Researcher: The site on this bacterial ArsR family transcriptional regulator mixes nonpolar helix surface with charges of both signs. How does a nanobody cover the greasy part while satisfying the polar groups around it?

The target is: MRQLVRTTKAIADESRIRILGALRSRELCVCQLIELLGLAPSTVSKHLSILKNARLVNSRKQGRWMYYRLAGEDAPEAIKTALAWVLSSLADKHRTVEDEQRLIEILKIDPEILCSRQAQTDRCEARV

The starting nanobody, numbered sequentially along the chain, is: EVQLLESGGGLVQPGGSLRLSCAASGRVSGIYLGAWFRQAPGKERELVSEITRRGRTTYADSVKGRFTISRDNSKNTLYLQMNSLKPEDTAVYYCNAILLTRRFAGLYWGQGTLVTVSS

Co-folded model of the target and the binder:
């Protein structure tokens, strides 16, 4: 019961749904998600924490950067179903197409440059 | 009990070709969204290609013109035809799909198949 409530609460937010959609194509760091969403760094970091606590995303450290990805095959069946529902609901939606196009441009930018431009950010690093 | 099973990986010389297959097992009525990912040593896992239920395909820039994703809906199977292979294509390739069952949909991953491109 508690995990079900945590999962449904985590999905009940437009920004978090957009994050899940964006992570479909590849792992992303916080700076890339900040650029995509246009939200404050602390807000995006909070969104990622909520998604991780709900087991919808995983993170890994690569160098000084923290990358996020959708939960993998070791996820509980309920999480696999939740992700399938979100991703299928987003398929071909106008917002999803816009986010995909924006993400293509964002991925051309060096993450260090993005993080530097966003100033005071520690979002791409583990345990900053 | 739904599973994705990849096959077709192996060792191939540069310029060669391989065809990867990914069969869905269990009580699956269809593939809503199918994809191939790859992960080279020391690199992040990346989307290689994706195909929607209606047949829209996308490709990473690094593989456009060389790789072709397809599916056989009667067999619930995804394919990745890889031509003109380069050493940079060396990676573990993962099948990923949203599979439809009678009751639900779910997002599933295969265990991966290794592709090595070397002389």
């Amino acid at each position: 019961m508690r995990q079900l409530v945590r999962t449904t609460k985590a999905i009940a937010d437009e920004s978090r749904i957009r994050i899940l959609g964006a992570l479909r194509s590849r792992e992303l760091c916080v700076c890339q998600l900040i650029e995509l969403l246009g939200l404050a760094p602390s807000t995006v970091s909070k969104h990622l924490s909520i998604l991780k606590n709900a087991r919808l995303v995983n993170s890994r450290k690569q160098g000084r950067w923290m990358y996020y990805r959708l939960a993998g095959e070791d996820a509980p069946e309920a999480i696999k179903t939740a992700l399938a529902w979100v991703l299928s609901s987003l398929a071909d939606k106008h917002r999803t197409v816009e986010d995909e196009q924006r993400l293509i441009e964002i991925l051309k930018i060096d993450p260090e440059i993005l993080c530097s431009r966003q100033a005071q950010t520690d979002r791409c690093e583990a345990r900053v | 009990e739904v599973q994705l099973l990849e096959s077709g990986g192996g060792l191939v010389q540069p310029g060669g070709s391989l065809r990867l297959s990914c069969a869905a097992s269990g009580r699956v009525s269809g593939i809503y969204l199918g994809a191939w990912f790859r992960q080279a040593p020391g690199k992040e896992r990346e989307l290689v290609s994706e195909i929607t239920r209606r047949g829209r395909t996308t490709y990473a820039d690094s593989v456009k013109g060389r790789f072709t994703i397809s599916r056989d809906n009667s067999k619930n199977t995804l394919y990745l035809q890889m031509n003109s292979l380069k050493p940079e294509d060396t990676a573990v390739y993962y099948c990923n799909a949203i599979l439809l069952t009678r009751r639900f949909a779910g997002l599933y991953w295969g265990q991966g198949t290794l592709v090595t491109v070397s002389s």

Modeller: At the start, its CDR3 lies against the target's helical K80, A84 and L87, while CDR2 forms salt bridges with target R24 and D92. Every structure and effect here is computed, with no experimental confirmation.

Researcher: Would I98V, in CDR3, help or hurt the interaction?

Modeller: Help, by prediction, so it is carried forward. Valine is a carbon smaller and still rests on target A84. Binder L33 now reaches target L87 and binder T52 meets target A91 and D92, while binder Y108 lets go of target E77 and K80. The gain may come from that resettling.

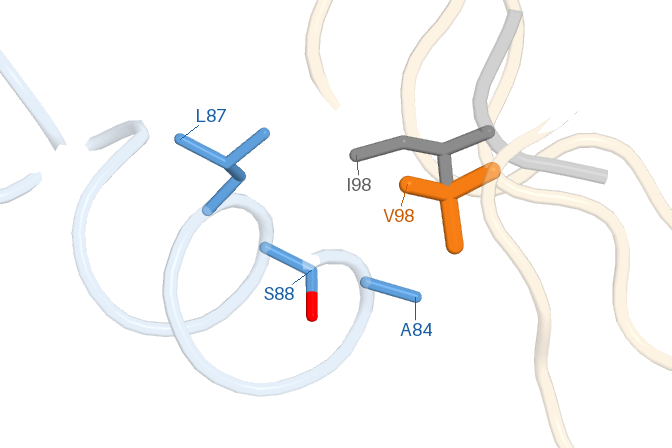
I98V near target A84, L87 and S88, with the old side chain gray, the new one orange and the target blue. Here and below, any dashes link polar atoms that lie close in one sampled model; the description keeps to bonds found in a majority of the models.

Researcher: What do V98I and G106Y together, both in CDR3, do to affinity?

Modeller: They raise predicted affinity, and both stay. The pose shifts, and the restored isoleucine spans target A84, L87 and S88. Glycine only grazed the target, whereas tyrosine lies against its G72, E73 and K80 and hydrogen-bonds to the backbone of A71 and E73. This mutant differs from the start only at 106, which points to the tyrosine.

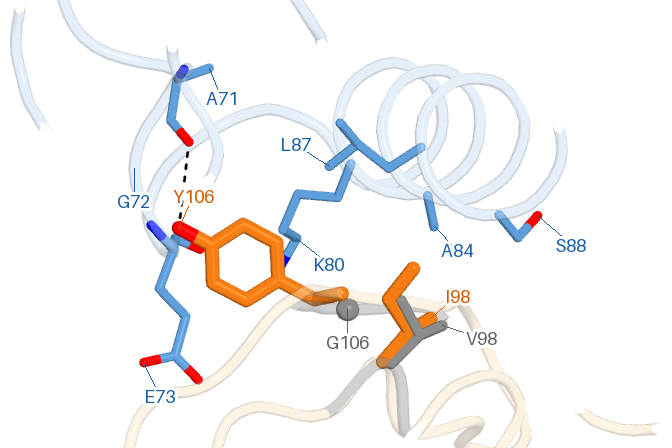
G106Y and V98I near target A71, G72, E73, K80, A84, L87 and S88, with the old binder laid onto the new pose.

Researcher: Is binding lost with T58K in CDR2 plus A105Q in CDR3?

Modeller: Yes, predicted binding declines sharply, so neither stays. Threonine touched target D92, but lysine finds no steady partner despite its complementary charge. Glutamine trades alanine's backbone hydrogen bond to target T81 for a bond to S88. Either swap could be responsible.

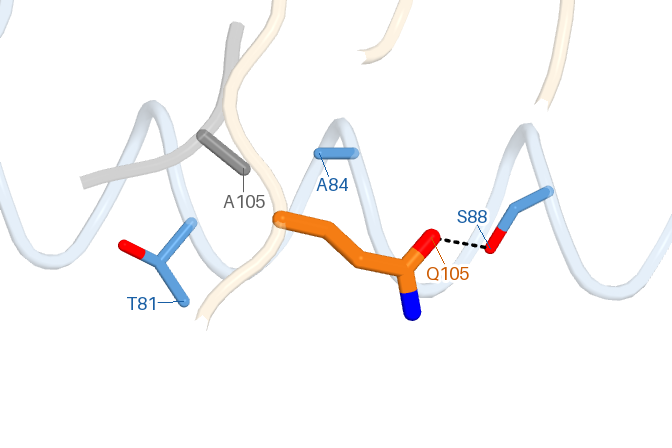
A105Q near target T81, A84 and S88.

Researcher: F104Y, in CDR3: keep or toss?

Modeller: Keep; modelled binding improves. Both rings lie against target E77 and K80, so the contacts don't explain the gain. A hydroxyl may simply suit those charged surroundings.

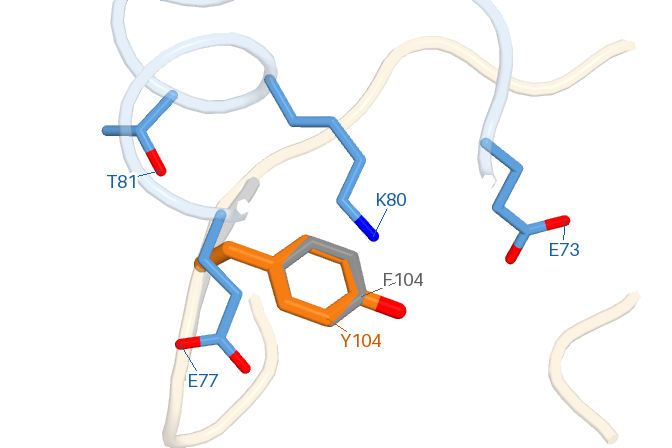
F104Y near target E73, E77, K80 and T81.

Researcher: If the best design so far acquires L107K, in CDR3, which way does binding move?

Modeller: Steeply downward, the prediction says, so leucine stays. It sat against target L87, and with lysine the binder has no reliable placement. A charge is plausibly costly beside that nonpolar side chain.

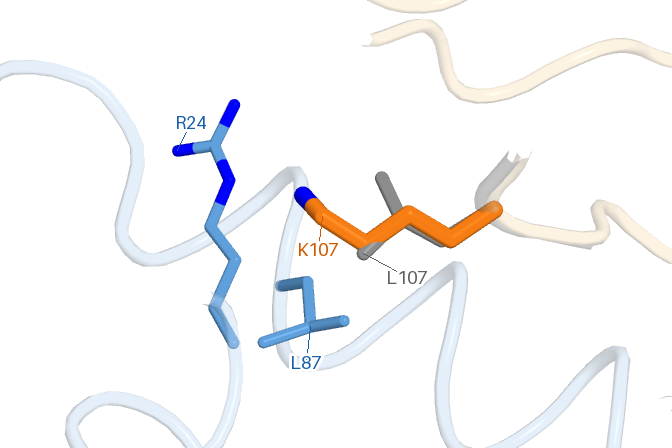
L107K near target R24 and L87, with the mutant laid onto the earlier design's pose.

Researcher: Would Y104N help or hurt?

Modeller: Hurt, and badly, in the model, so it is dropped. Asparagine only brushes target E77 and K80, which the ring covered. Binder R103 also loses its salt bridge to target E77, and binder A105 its hydrogen bonds to target T81. The ring may brace this whole stretch of loop.

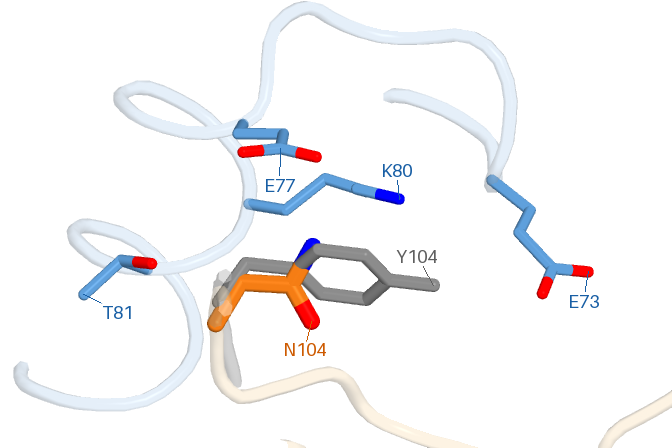
Y104N near target E73, E77, K80 and T81.

Researcher: What does T52R, in CDR2, do to affinity?

Modeller: It leaves predicted affinity about the same, and threonine stays. Threonine hardly reached target A91 and D92, while arginine forms a salt bridge with D92 and a hydrogen bond to the S88 backbone. Binder E50 loses touch with target A91, though. The cost of desolvating and ordering a long side chain may also offset the new bonds.

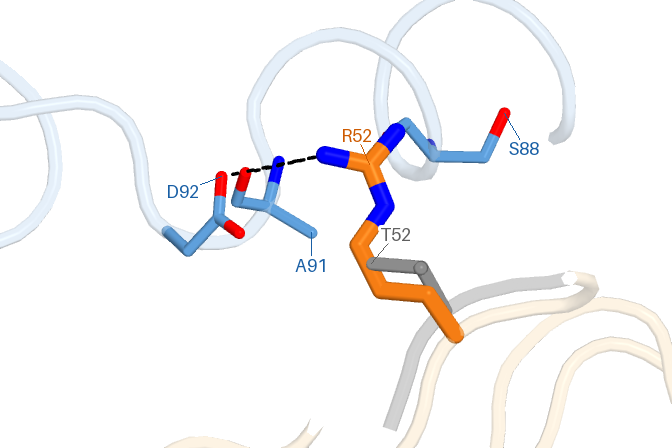
T52R near target S88, A91 and D92.

Researcher: Is binding lost with Y104R?

Modeller: Yes, it is predicted to fall a long way, so tyrosine remains. Arginine might seem a match for target E77, but the model cannot settle on a complex. The ring also covered target K80, where a positive charge may be less welcome.

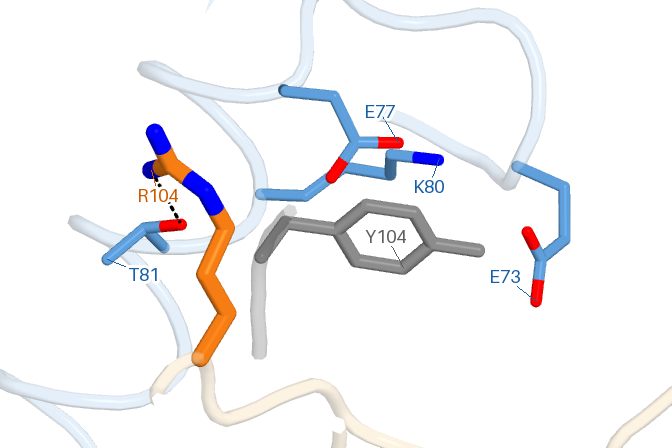
Y104R near target E73, E77, K80 and T81.

Researcher: I98L: keep or toss?

Modeller: Toss; computed binding is much worse. Isoleucine fitted against target A84, L87 and S88, yet its isomer yields no dependable pose. Isoleucine and valine both branch at the beta carbon and leucine branches farther out, so shape probably matters here beyond greasiness.

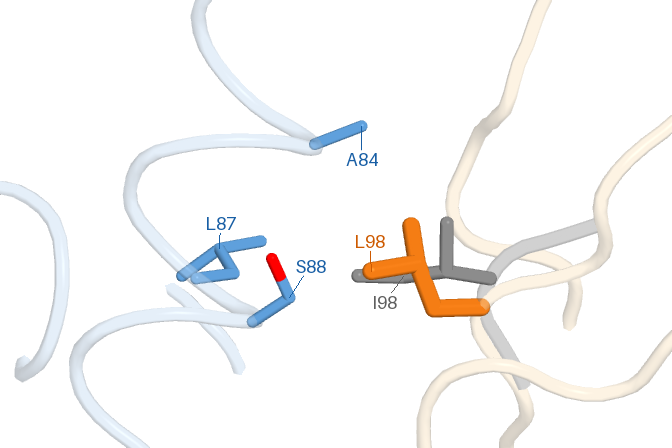
I98L near target A84, L87 and S88.

Researcher: Suppose the best design so far takes on A105P. Where does binding go?

Modeller: Far down, by prediction, so alanine stays. Proline touches target T81 and A84 but loses alanine's backbone hydrogen bonds to T81. It has no amide hydrogen to donate and restricts the backbone, which may also explain why binder R103, Y106 and L107 each lose a contact.

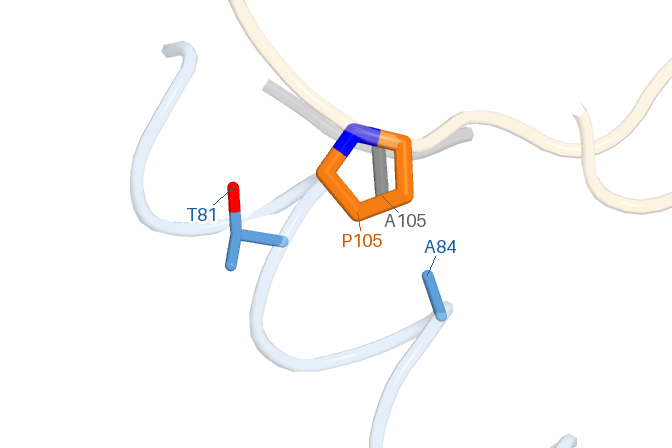
A105P near target T81 and A84.

Researcher: Would Y104W together with L107Y help or hurt?

Modeller: Hurt considerably, in the prediction, and both are discarded. The old residues met target E77 and K80, and L87, respectively; with the larger pair, no trustworthy arrangement emerges. Crowding is plausible, but neither swap can be singled out.

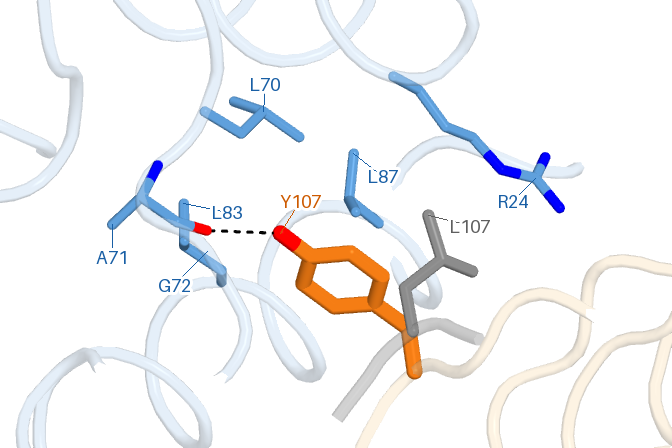
L107Y near target R24, L70, A71, G72, L83 and L87.

Researcher: How does Y32I, in CDR1, affect affinity?

Modeller: It raises the computed affinity, making this the best design so far. Tyrosine had no consistent target contact by this stage, and isoleucine merely skims target S88. So slight a contact doesn't explain the improvement.

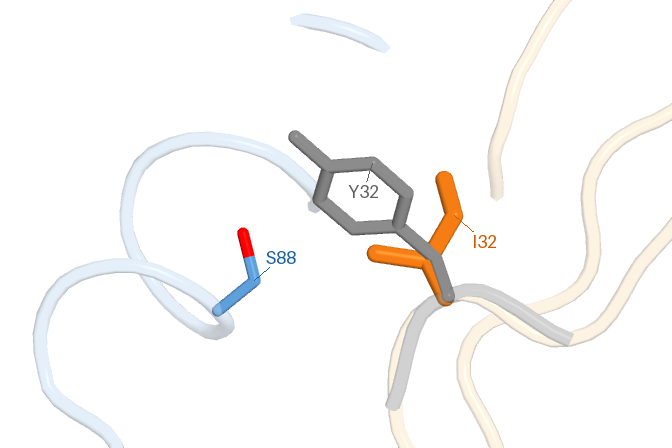
Y32I near target S88.

Researcher: With I32 now in place, is binding lost with Y104R?

Modeller: Yes, predicted binding drops heavily, and tyrosine is kept. This time arginine does form a salt bridge with target E77, but it gives up the ring's contact with K80. Binder R103 loses its own bridge to E77, and binder A105 a backbone bond to target T81. The new arginine seems to displace its neighbour, for no net gain in charge pairing.

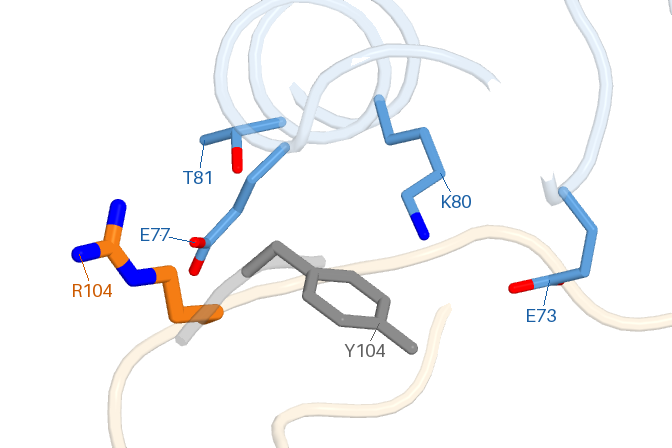
Y104R near target E73, E77, K80 and T81.

Researcher: L107I: keep or toss?

Modeller: Either, as modelled binding is essentially unaffected; leucine stays. Isoleucine holds the contact with target L87 and adds one with R24. Set beside the lysine mutant, this suggests the position needs nonpolar character and allows some freedom of shape.

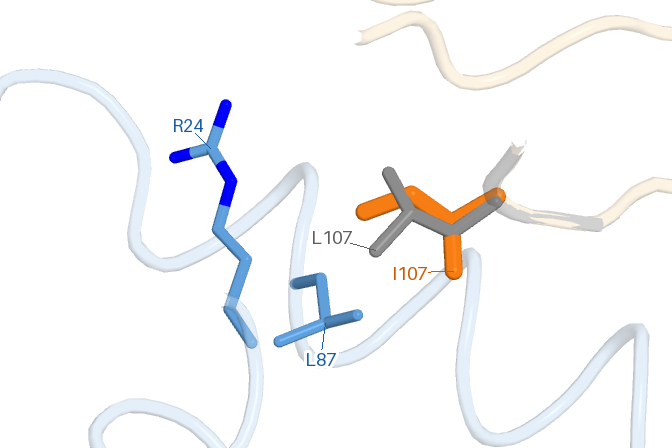
L107I near target R24 and L87.

Researcher: And if the best design so far acquires Y106G, which direction does binding take?

Modeller: Strongly downward in the model, so tyrosine stays. The hydrogen bonds to the target's A71 and E73 backbone vanish, glycine makes only glancing contact with K80, T81 and A84, and the pose shifts. Binder L33 and T58 also leave target A91 and D92. This lone swap supports the idea that the tyrosine anchors the pose.

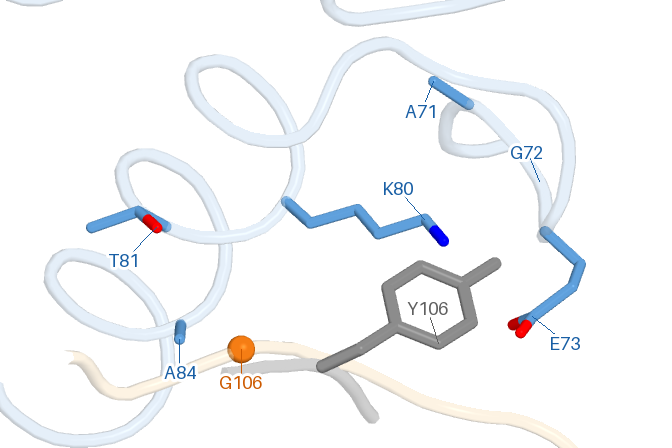
Y106G near target A71, G72, E73, K80, T81 and A84.

Researcher: Which design comes out best overall?

Modeller: The one carrying Y32I, F104Y and G106Y, with position 98 back at isoleucine. It is predicted to bind far better than the start, with a confidently modelled interface.

Its sequence is: EVQLLESGGGLVQPGGSLRLSCAASGRVSGIILGAWFRQAPGKERELVSEITRRGRTTYADSVKGRFTISRDNSKNTLYLQMNSLKPEDTAVYYCNAILLTRRYAYLYWGQGTLVTVSS

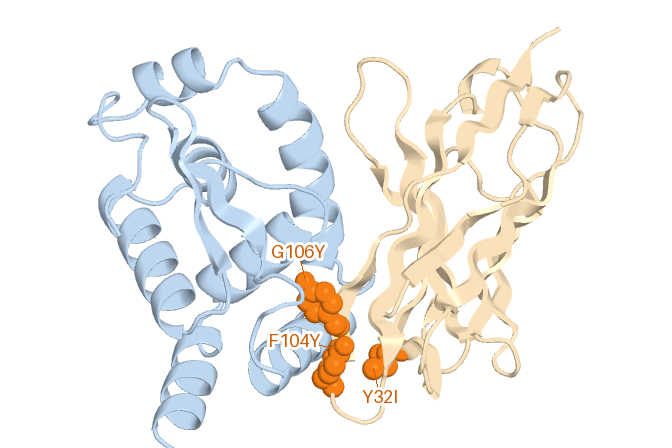
The whole final complex, with the target pale blue, the binder pale orange and side chains that differ from the start as orange spheres.

Researcher: So what does this target want from a binder?

Modeller: The predictions favor an interface carried by CDR3. They want tyrosine at 106, reaching the backbone of the target's A71 to E73 loop, and tyrosine at 104, lying across target E77 and K80 while binder R103 pairs with E77. Alanine at 105 keeps the backbone bonded to target T81. The nonpolar patch around target A84 and L87 suits a beta-branched residue at 98 and leucine or isoleucine at 107. Isoleucine at 32 is favored for unclear reasons. Binder E50 and N96 hold target R24, and binder R56 pairs with target D92, though no mutant tests those three.

The predictions argue against leucine at 98, asparagine or arginine at 104, proline at 105, glycine at 106 and lysine at 107. A new salt bridge is no reason in itself to keep a swap, since those made from 52 and 104 bring no predicted gain.